# Fitting an antibody to an N-acetyltransferase domain protein

The surface this antibody Fv covers is a patchwork of helices, strands and loops, mixing hydrophobic and charged side chains. It belongs to an N-acetyltransferase domain-containing protein from Hyphomicrobiales. All structures and outcomes here are computed, not measured in a laboratory.

Target: MERLTVTAPASFDDCLEAAAPSRFIRQAQILMRLKSDTLAIREGDALLAVAYLWPHSDSERELCLALRPAARPHLVALCRFAHLTLSRLAHAGITVSARISPGHRAGERMARLVGMSPDPSSSGLWMIKGIVDDASGRTAVRRRSEQGGSARGGPEPRIAAHRE

Starting antibody: VH: EVQLVESGGGLVQPGGSLRLSCAASGFTILFYAIHWVRQAPGKGLEWVASINELYGVTYYADSVKGRFTISADTSKNTAYLQMNSLRAEDTAVYYCARPLTPSTGSGLGYWGQGTLVTVSS VL: DIQMTQSPSSLSASVGDRVTITCRASQSIYNFLAWYQQKPGKAPKLLIYSASTLQSGVPSRFSGSRSGTDFTLTISSLQPEDFATYYCQQYDSSPLTFGQGTKVEIK

Numbering runs sequentially along each chain. Mutated residues are the antibody's, and their contact partners are the target's. Each round alters the incumbent, the best design so far.

## Round 1

Heavy-chain T104 rests on target A8 and P9, and light-chain F32 on F12, R33 and L34. Do T104L and F32D together make a worse binder?

Prediction: No, it binds about the same, and the incumbent stays. The pose shifts: the leucine meets L34 and S36, while the aspartate forms a salt bridge with R33, perhaps offsetting lost aromatic packing.

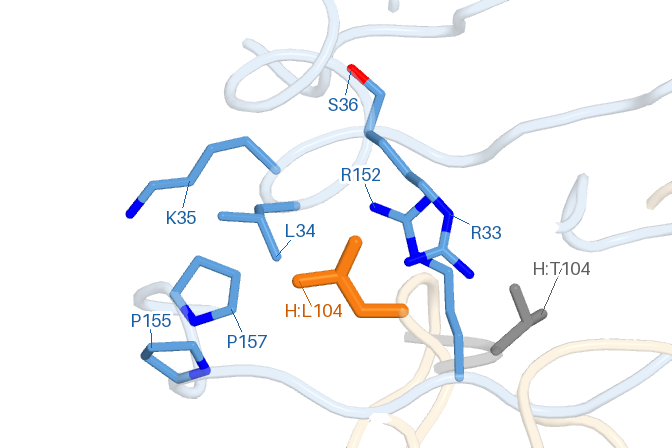
Heavy-chain T104L near R33 to S36, old binder overlaid on the new pose, with the old side chain gray, the new orange and target residues blue. The close-ups each come from a single predicted structure, whose polar contacts are dashed; the discussion ignores those that don't recur across predictions.

## Round 2

Heavy-chain L54 contacts target L89, and heavy-chain S103 hydrogen-bonds to L34's backbone. True or false: L54Q with S103W weakens binding.

Prediction: True, it binds less well. No reliable pose emerges, so either lost hydrophobic contact or added bulk could be responsible.

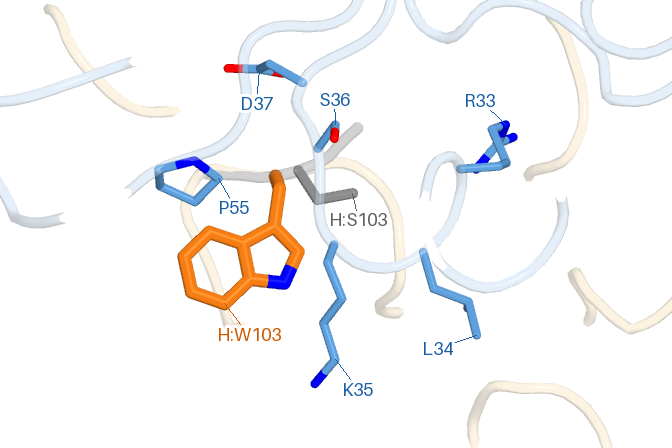
Heavy-chain S103W with target R33 to D37.

## Round 3

Heavy-chain Y55 hydrogen-bonds to target D37 and lies against L39, L53 and T85; heavy-chain P102 grazes D37. Would you expect Y55M with P102K to help engagement?

Prediction: No, engagement seems unaffected, so neither is kept. Methionine retains L39 and L53 but loses the hydrogen bond. Lysine pairs with D58 yet approaches positively charged R61. Gains and losses may cancel.

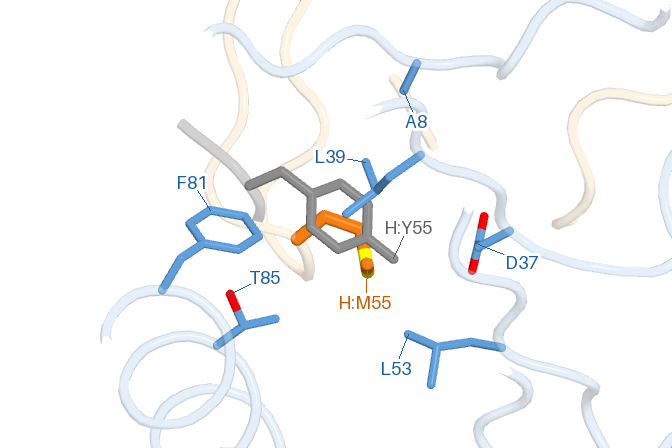
Heavy-chain Y55M with target D37, L39 and L53.

## Round 4

Heavy-chain L54 touches target L89; heavy-chain Y59 covers T7 and A8, hydrogen-bonding to A8's backbone. Is L54E with Y59F worth making?

Prediction: Probably not; binding falls sharply. The placement is uncertain, but a charge beside L89 and a missing tyrosine hydroxyl are both plausible costs.

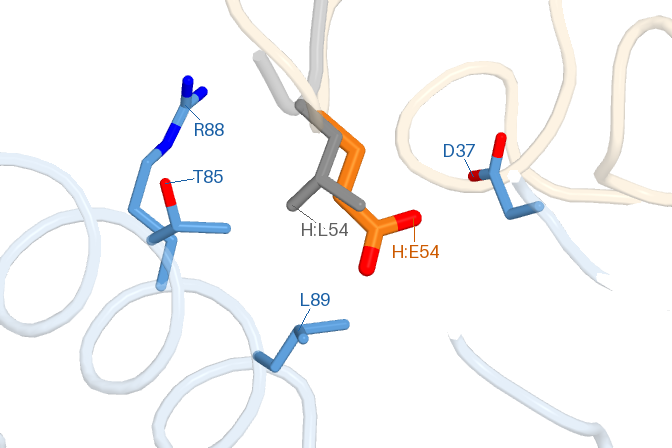
Heavy-chain L54E, overlaid on the earlier pose, with target T85, R88 and L89.

## Round 5

Light-chain S94 just brushes target A8. How does S94Y alter the interaction?

Prediction: It leaves the strength essentially unaltered and is dropped. Tyrosine hydrogen-bonds to A8's backbone and lies against P9, additions that apparently bring little.

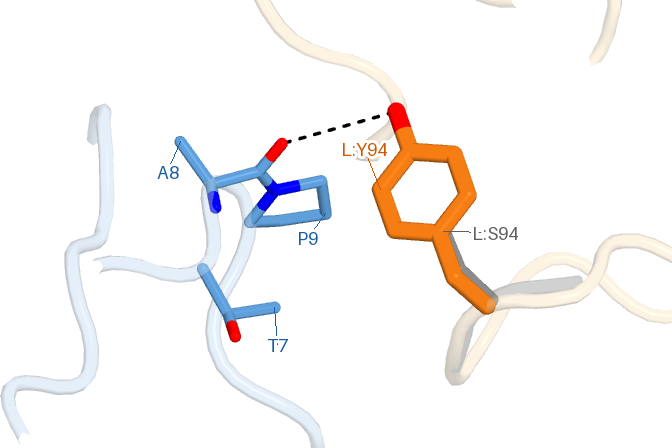
Light-chain S94Y with target T7, A8 and P9.

## Round 6

Heavy-chain L30 skims target A92. Light-chain D92 touches S11, hydrogen-bonds with F12 and R33, and salt-bridges R33. Would L30M with D92P beat the incumbent?

Prediction: Probably not; it falls short. No dependable pose results. Proline cannot form that salt bridge and may distort CDR-L3, though its effect is not isolated.

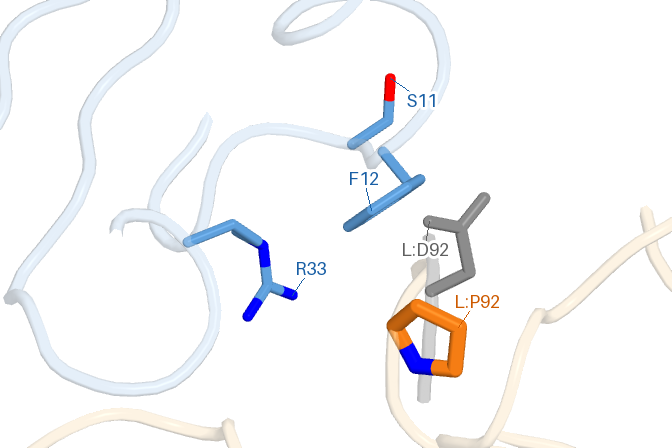
Light-chain D92P with target S11, F12 and R33.

## Round 7

Heavy-chain F31 sits against target A92 and I94, and heavy-chain T104 against A8 and P9. Is the binder worse after F31L and T104V?

Prediction: No, it binds far better and becomes the incumbent. Leucine keeps I94, valine keeps P9, and heavy-chain Y55 gains A8. Compact nonpolar side chains may seat better here, but neither mutation can be credited alone.

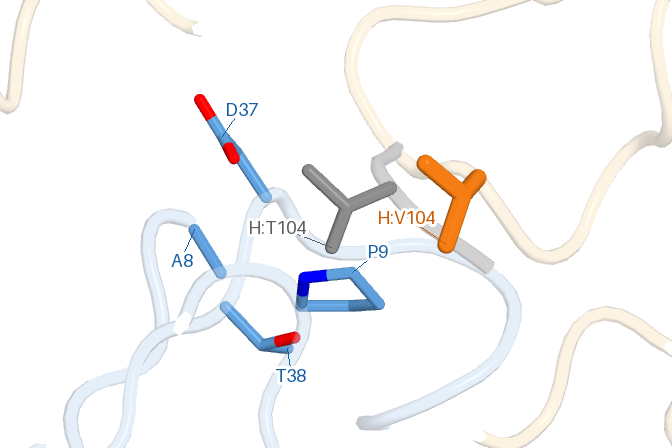
Heavy-chain T104V with target A8, P9 and T38.

## Round 8

Heavy-chain L31 leans on target I94. True or false: with L31N, the antibody no longer binds as well as the incumbent.

Prediction: True, it binds much less well. Asparagine only grazes D58, R61 and I94. It resembles leucine in size, so hydrophobicity is probably what matters.

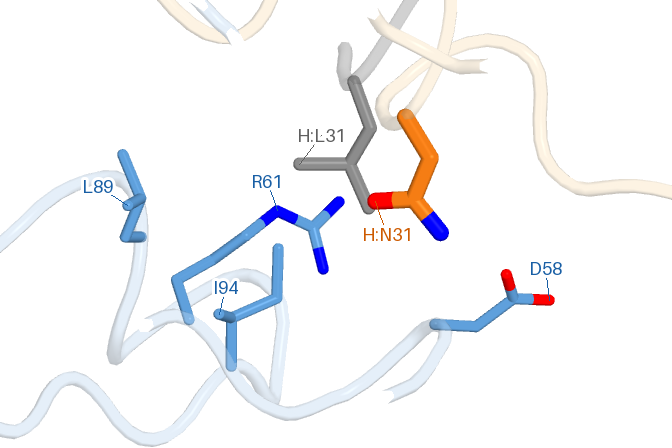
Heavy-chain L31N with target D58, R61 and I94.

## Round 9

Heavy-chain Y55 contacts target A8, L39, F81 and T85 and hydrogen-bonds to D37; heavy-chain Y59 bonds to A8's backbone. Should Y55R with Y59H help engagement?

Prediction: No, it should hinder engagement severely. No trustworthy pose is found. Arginine may suit the largely nonpolar pocket poorly, and histidine may not reach A8.

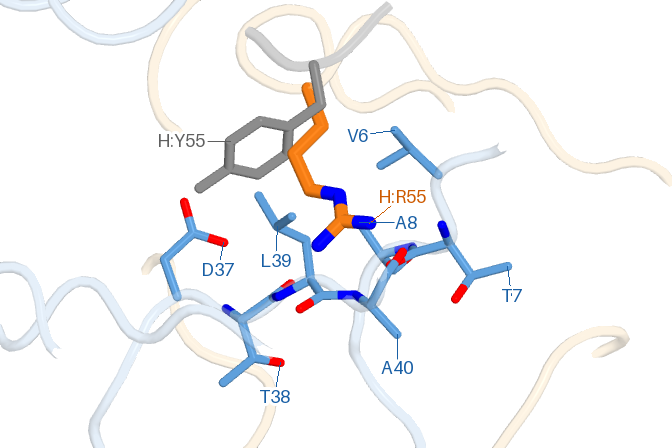
Heavy-chain Y55R, overlaid on the earlier pose, with target A8, D37 and L39.

## Round 10

Heavy-chain S103 touches target S36 and hydrogen-bonds to the backbone at R33 and S36. Is S103I worthwhile?

Prediction: Probably not; binding falls. Isoleucine still touches S36 but loses both hydrogen bonds, suggesting that a small polar residue fits better.

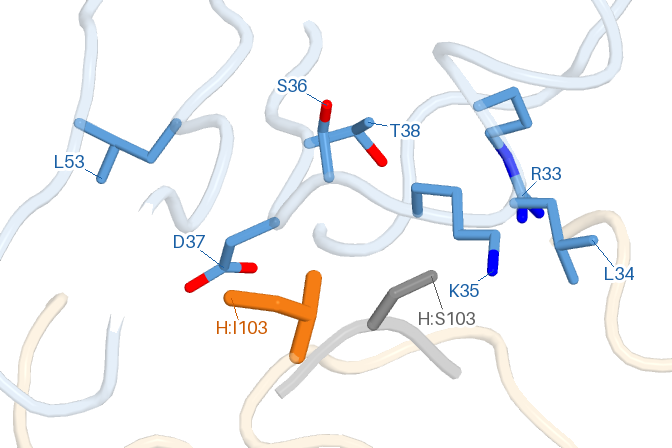
Heavy-chain S103I with target R33 to D37.

## Round 11

Heavy-chain S103 has those same contacts with target R33 and S36. How does S103R alter the interaction?

Prediction: The interaction is diminished. Arginine bonds to L34's backbone and lies along K35 and S36. Hydrogen bonding alone seems insufficient; bulk, or positive charge near K35, may interfere.

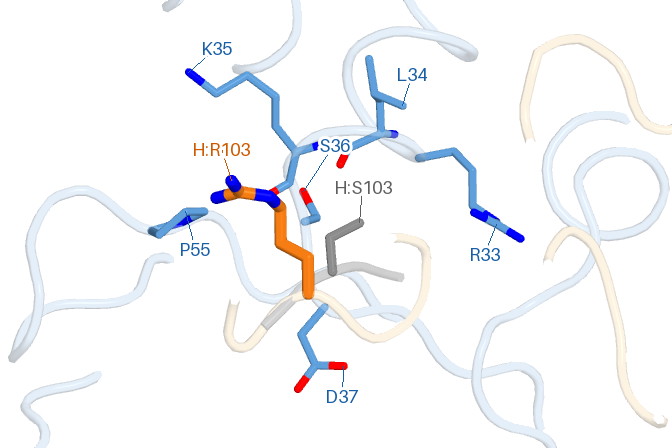
Heavy-chain S103R with target L34, K35 and S36.

## Round 12

Light-chain D92 hydrogen-bonds with target F12 and R33 and salt-bridges R33. Would D92W beat the incumbent?

Prediction: Most likely, yes, and it takes over. Tryptophan lies against F12 and R33 while keeping the backbone hydrogen bond to R33. Broad aromatic contact may outweigh losing the salt bridge and light-chain Y30's contacts with target D13 and L16.

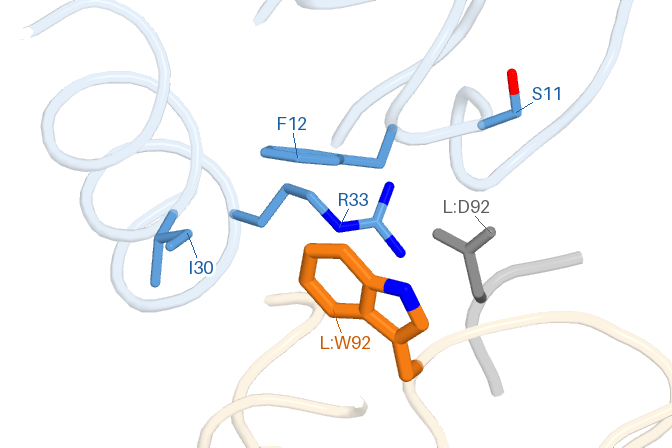
Light-chain D92W with target F12, I30 and R33.

## Round 13

Heavy-chain P102 lightly touches target D37, P55 and R61; light-chain Y91 has no stable contact. Do P102W and Y91L make a worse binder?

Prediction: No, it binds about the same, and the incumbent stands. Tryptophan meets R61, leucine makes no lasting contact, and packing lost elsewhere may cancel any gain.

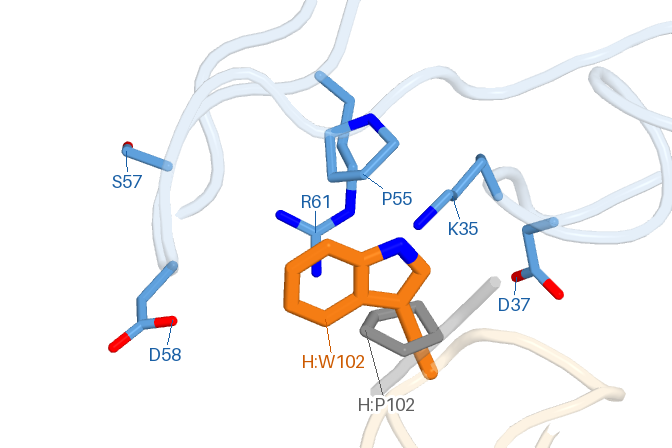
Heavy-chain P102W with target D37, P55 and R61.

## Round 14

Heavy-chain T28 has no consistent partner, while light-chain W92 covers target F12 and R33. True or false: T28N with W92D weakens binding.

Prediction: False; it binds about as well, without displacing the incumbent. Asparagine grazes A92, and aspartate again bonds to F12's backbone. Since tryptophan previously outperformed aspartate, T28N may be compensating.

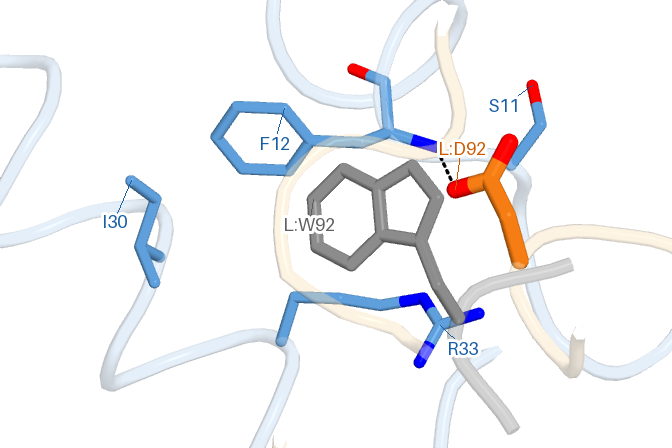
Light-chain W92D with target S11, F12 and R33.

## Round 15

Heavy-chain L31 contacts target A92 and I94; heavy-chain G105 shares a backbone hydrogen bond with R33. Would you expect L31R with G105Q to help?

Prediction: No, it should hinder engagement. The antibody docks differently. Arginine keeps I94 and bonds to D58 and S59, while glutamine reaches P9 and R33. These polar contacts apparently fail to replace the earlier fit.

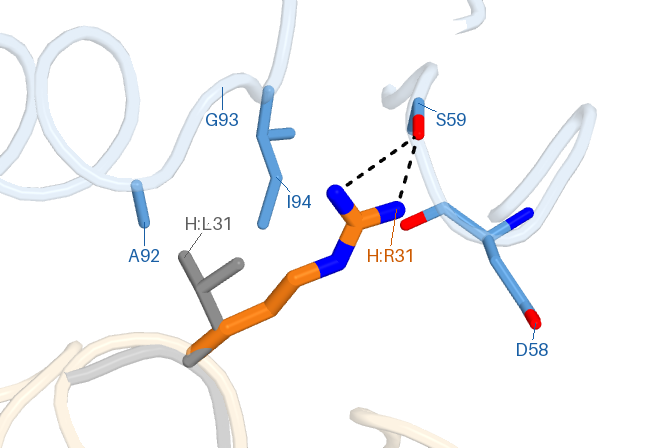
Heavy-chain L31R with target D58, S59 and I94, old binder overlaid on the new pose.

## Round 16

Heavy-chain Y55 contacts target A8, D37, L39, L53 and T85; heavy-chain S103 nestles against K35 and S36, bonding to K35's backbone. Is Y55N with S103T worth making?

Prediction: Probably not; binding drops steeply. The pose is unresolved. Asparagine may underfill the pocket, and threonine's extra methyl may crowd the target backbone.

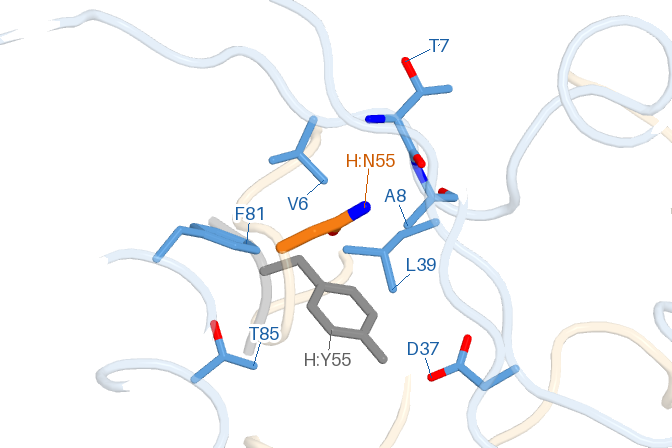
Heavy-chain Y55N, overlaid on the earlier pose, with target D37, L39 and T85.

## Round 17

Neither heavy-chain T28 nor light-chain Y91 holds a steady contact. How do T28N and Y91L together alter the interaction?

Prediction: The interaction is enhanced, and both are kept. Asparagine merely brushes target A92, and leucine has no regular partner. Heavy-chain P102 gains target D37 and light-chain S50 gains L34, while heavy-chain E53 loses R88. These contacts do not clearly explain the improvement.

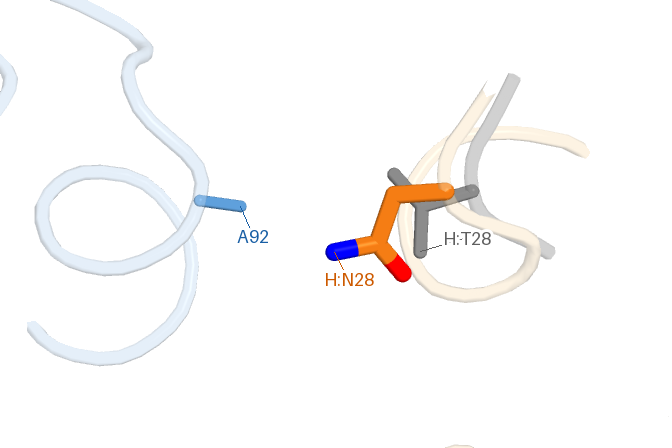
Heavy-chain T28N with target A92.

## What this target wants

The best design carries heavy-chain T28N, F31L and T104V with light-chain Y91L and D92W. It has a confidently modelled interface and is predicted to bind far better than the start.

Final antibody: VH: EVQLVESGGGLVQPGGSLRLSCAASGFNILLYAIHWVRQAPGKGLEWVASINELYGVTYYADSVKGRFTISADTSKNTAYLQMNSLRAEDTAVYYCARPLTPSVGSGLGYWGQGTLVTVSS VL: DIQMTQSPSSLSASVGDRVTITCRASQSIYNFLAWYQQKPGKAPKLLIYSASTLQSGVPSRFSGSRSGTDFTLTISSLQPEDFATYYCQQLWSSPLTFGQGTKVEIK

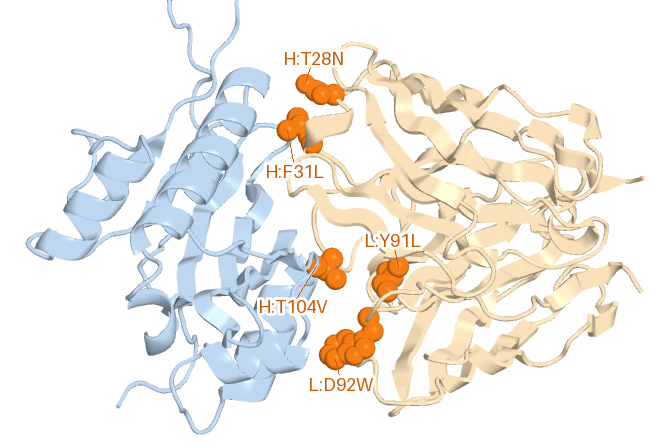
The final complex, target pale blue and antibody pale orange, with changed side chains as orange spheres.

On the heavy chain, the predictions favor hydrophobic contact: L31 against target A92 and I94, L54 against T85 and L89, and V104 against P9. Heavy-chain Y55 combines packing around target L39 with a hydrogen bond to D37, although methionine is tolerated alongside P102K. Heavy-chain Y59 bonds to target A8's backbone. Small heavy-chain S103 and G105 let CDR-H3 hydrogen-bond along the backbone of target L34 to S36.

On the light chain, they favor aromatic Y30, F32 and W92 over target F12, R33 and L34. The starting salt bridges to target R33 and R88 appear dispensable.

The predictions argue against asparagine at heavy-chain 31 and bulky residues at heavy-chain 103. Polar replacements at heavy-chain 54 and 55, changes to heavy-chain Y59, heavy-chain L31R with G105Q, and proline at light-chain 92 also look unfavorable, though that evidence comes only from paired mutations.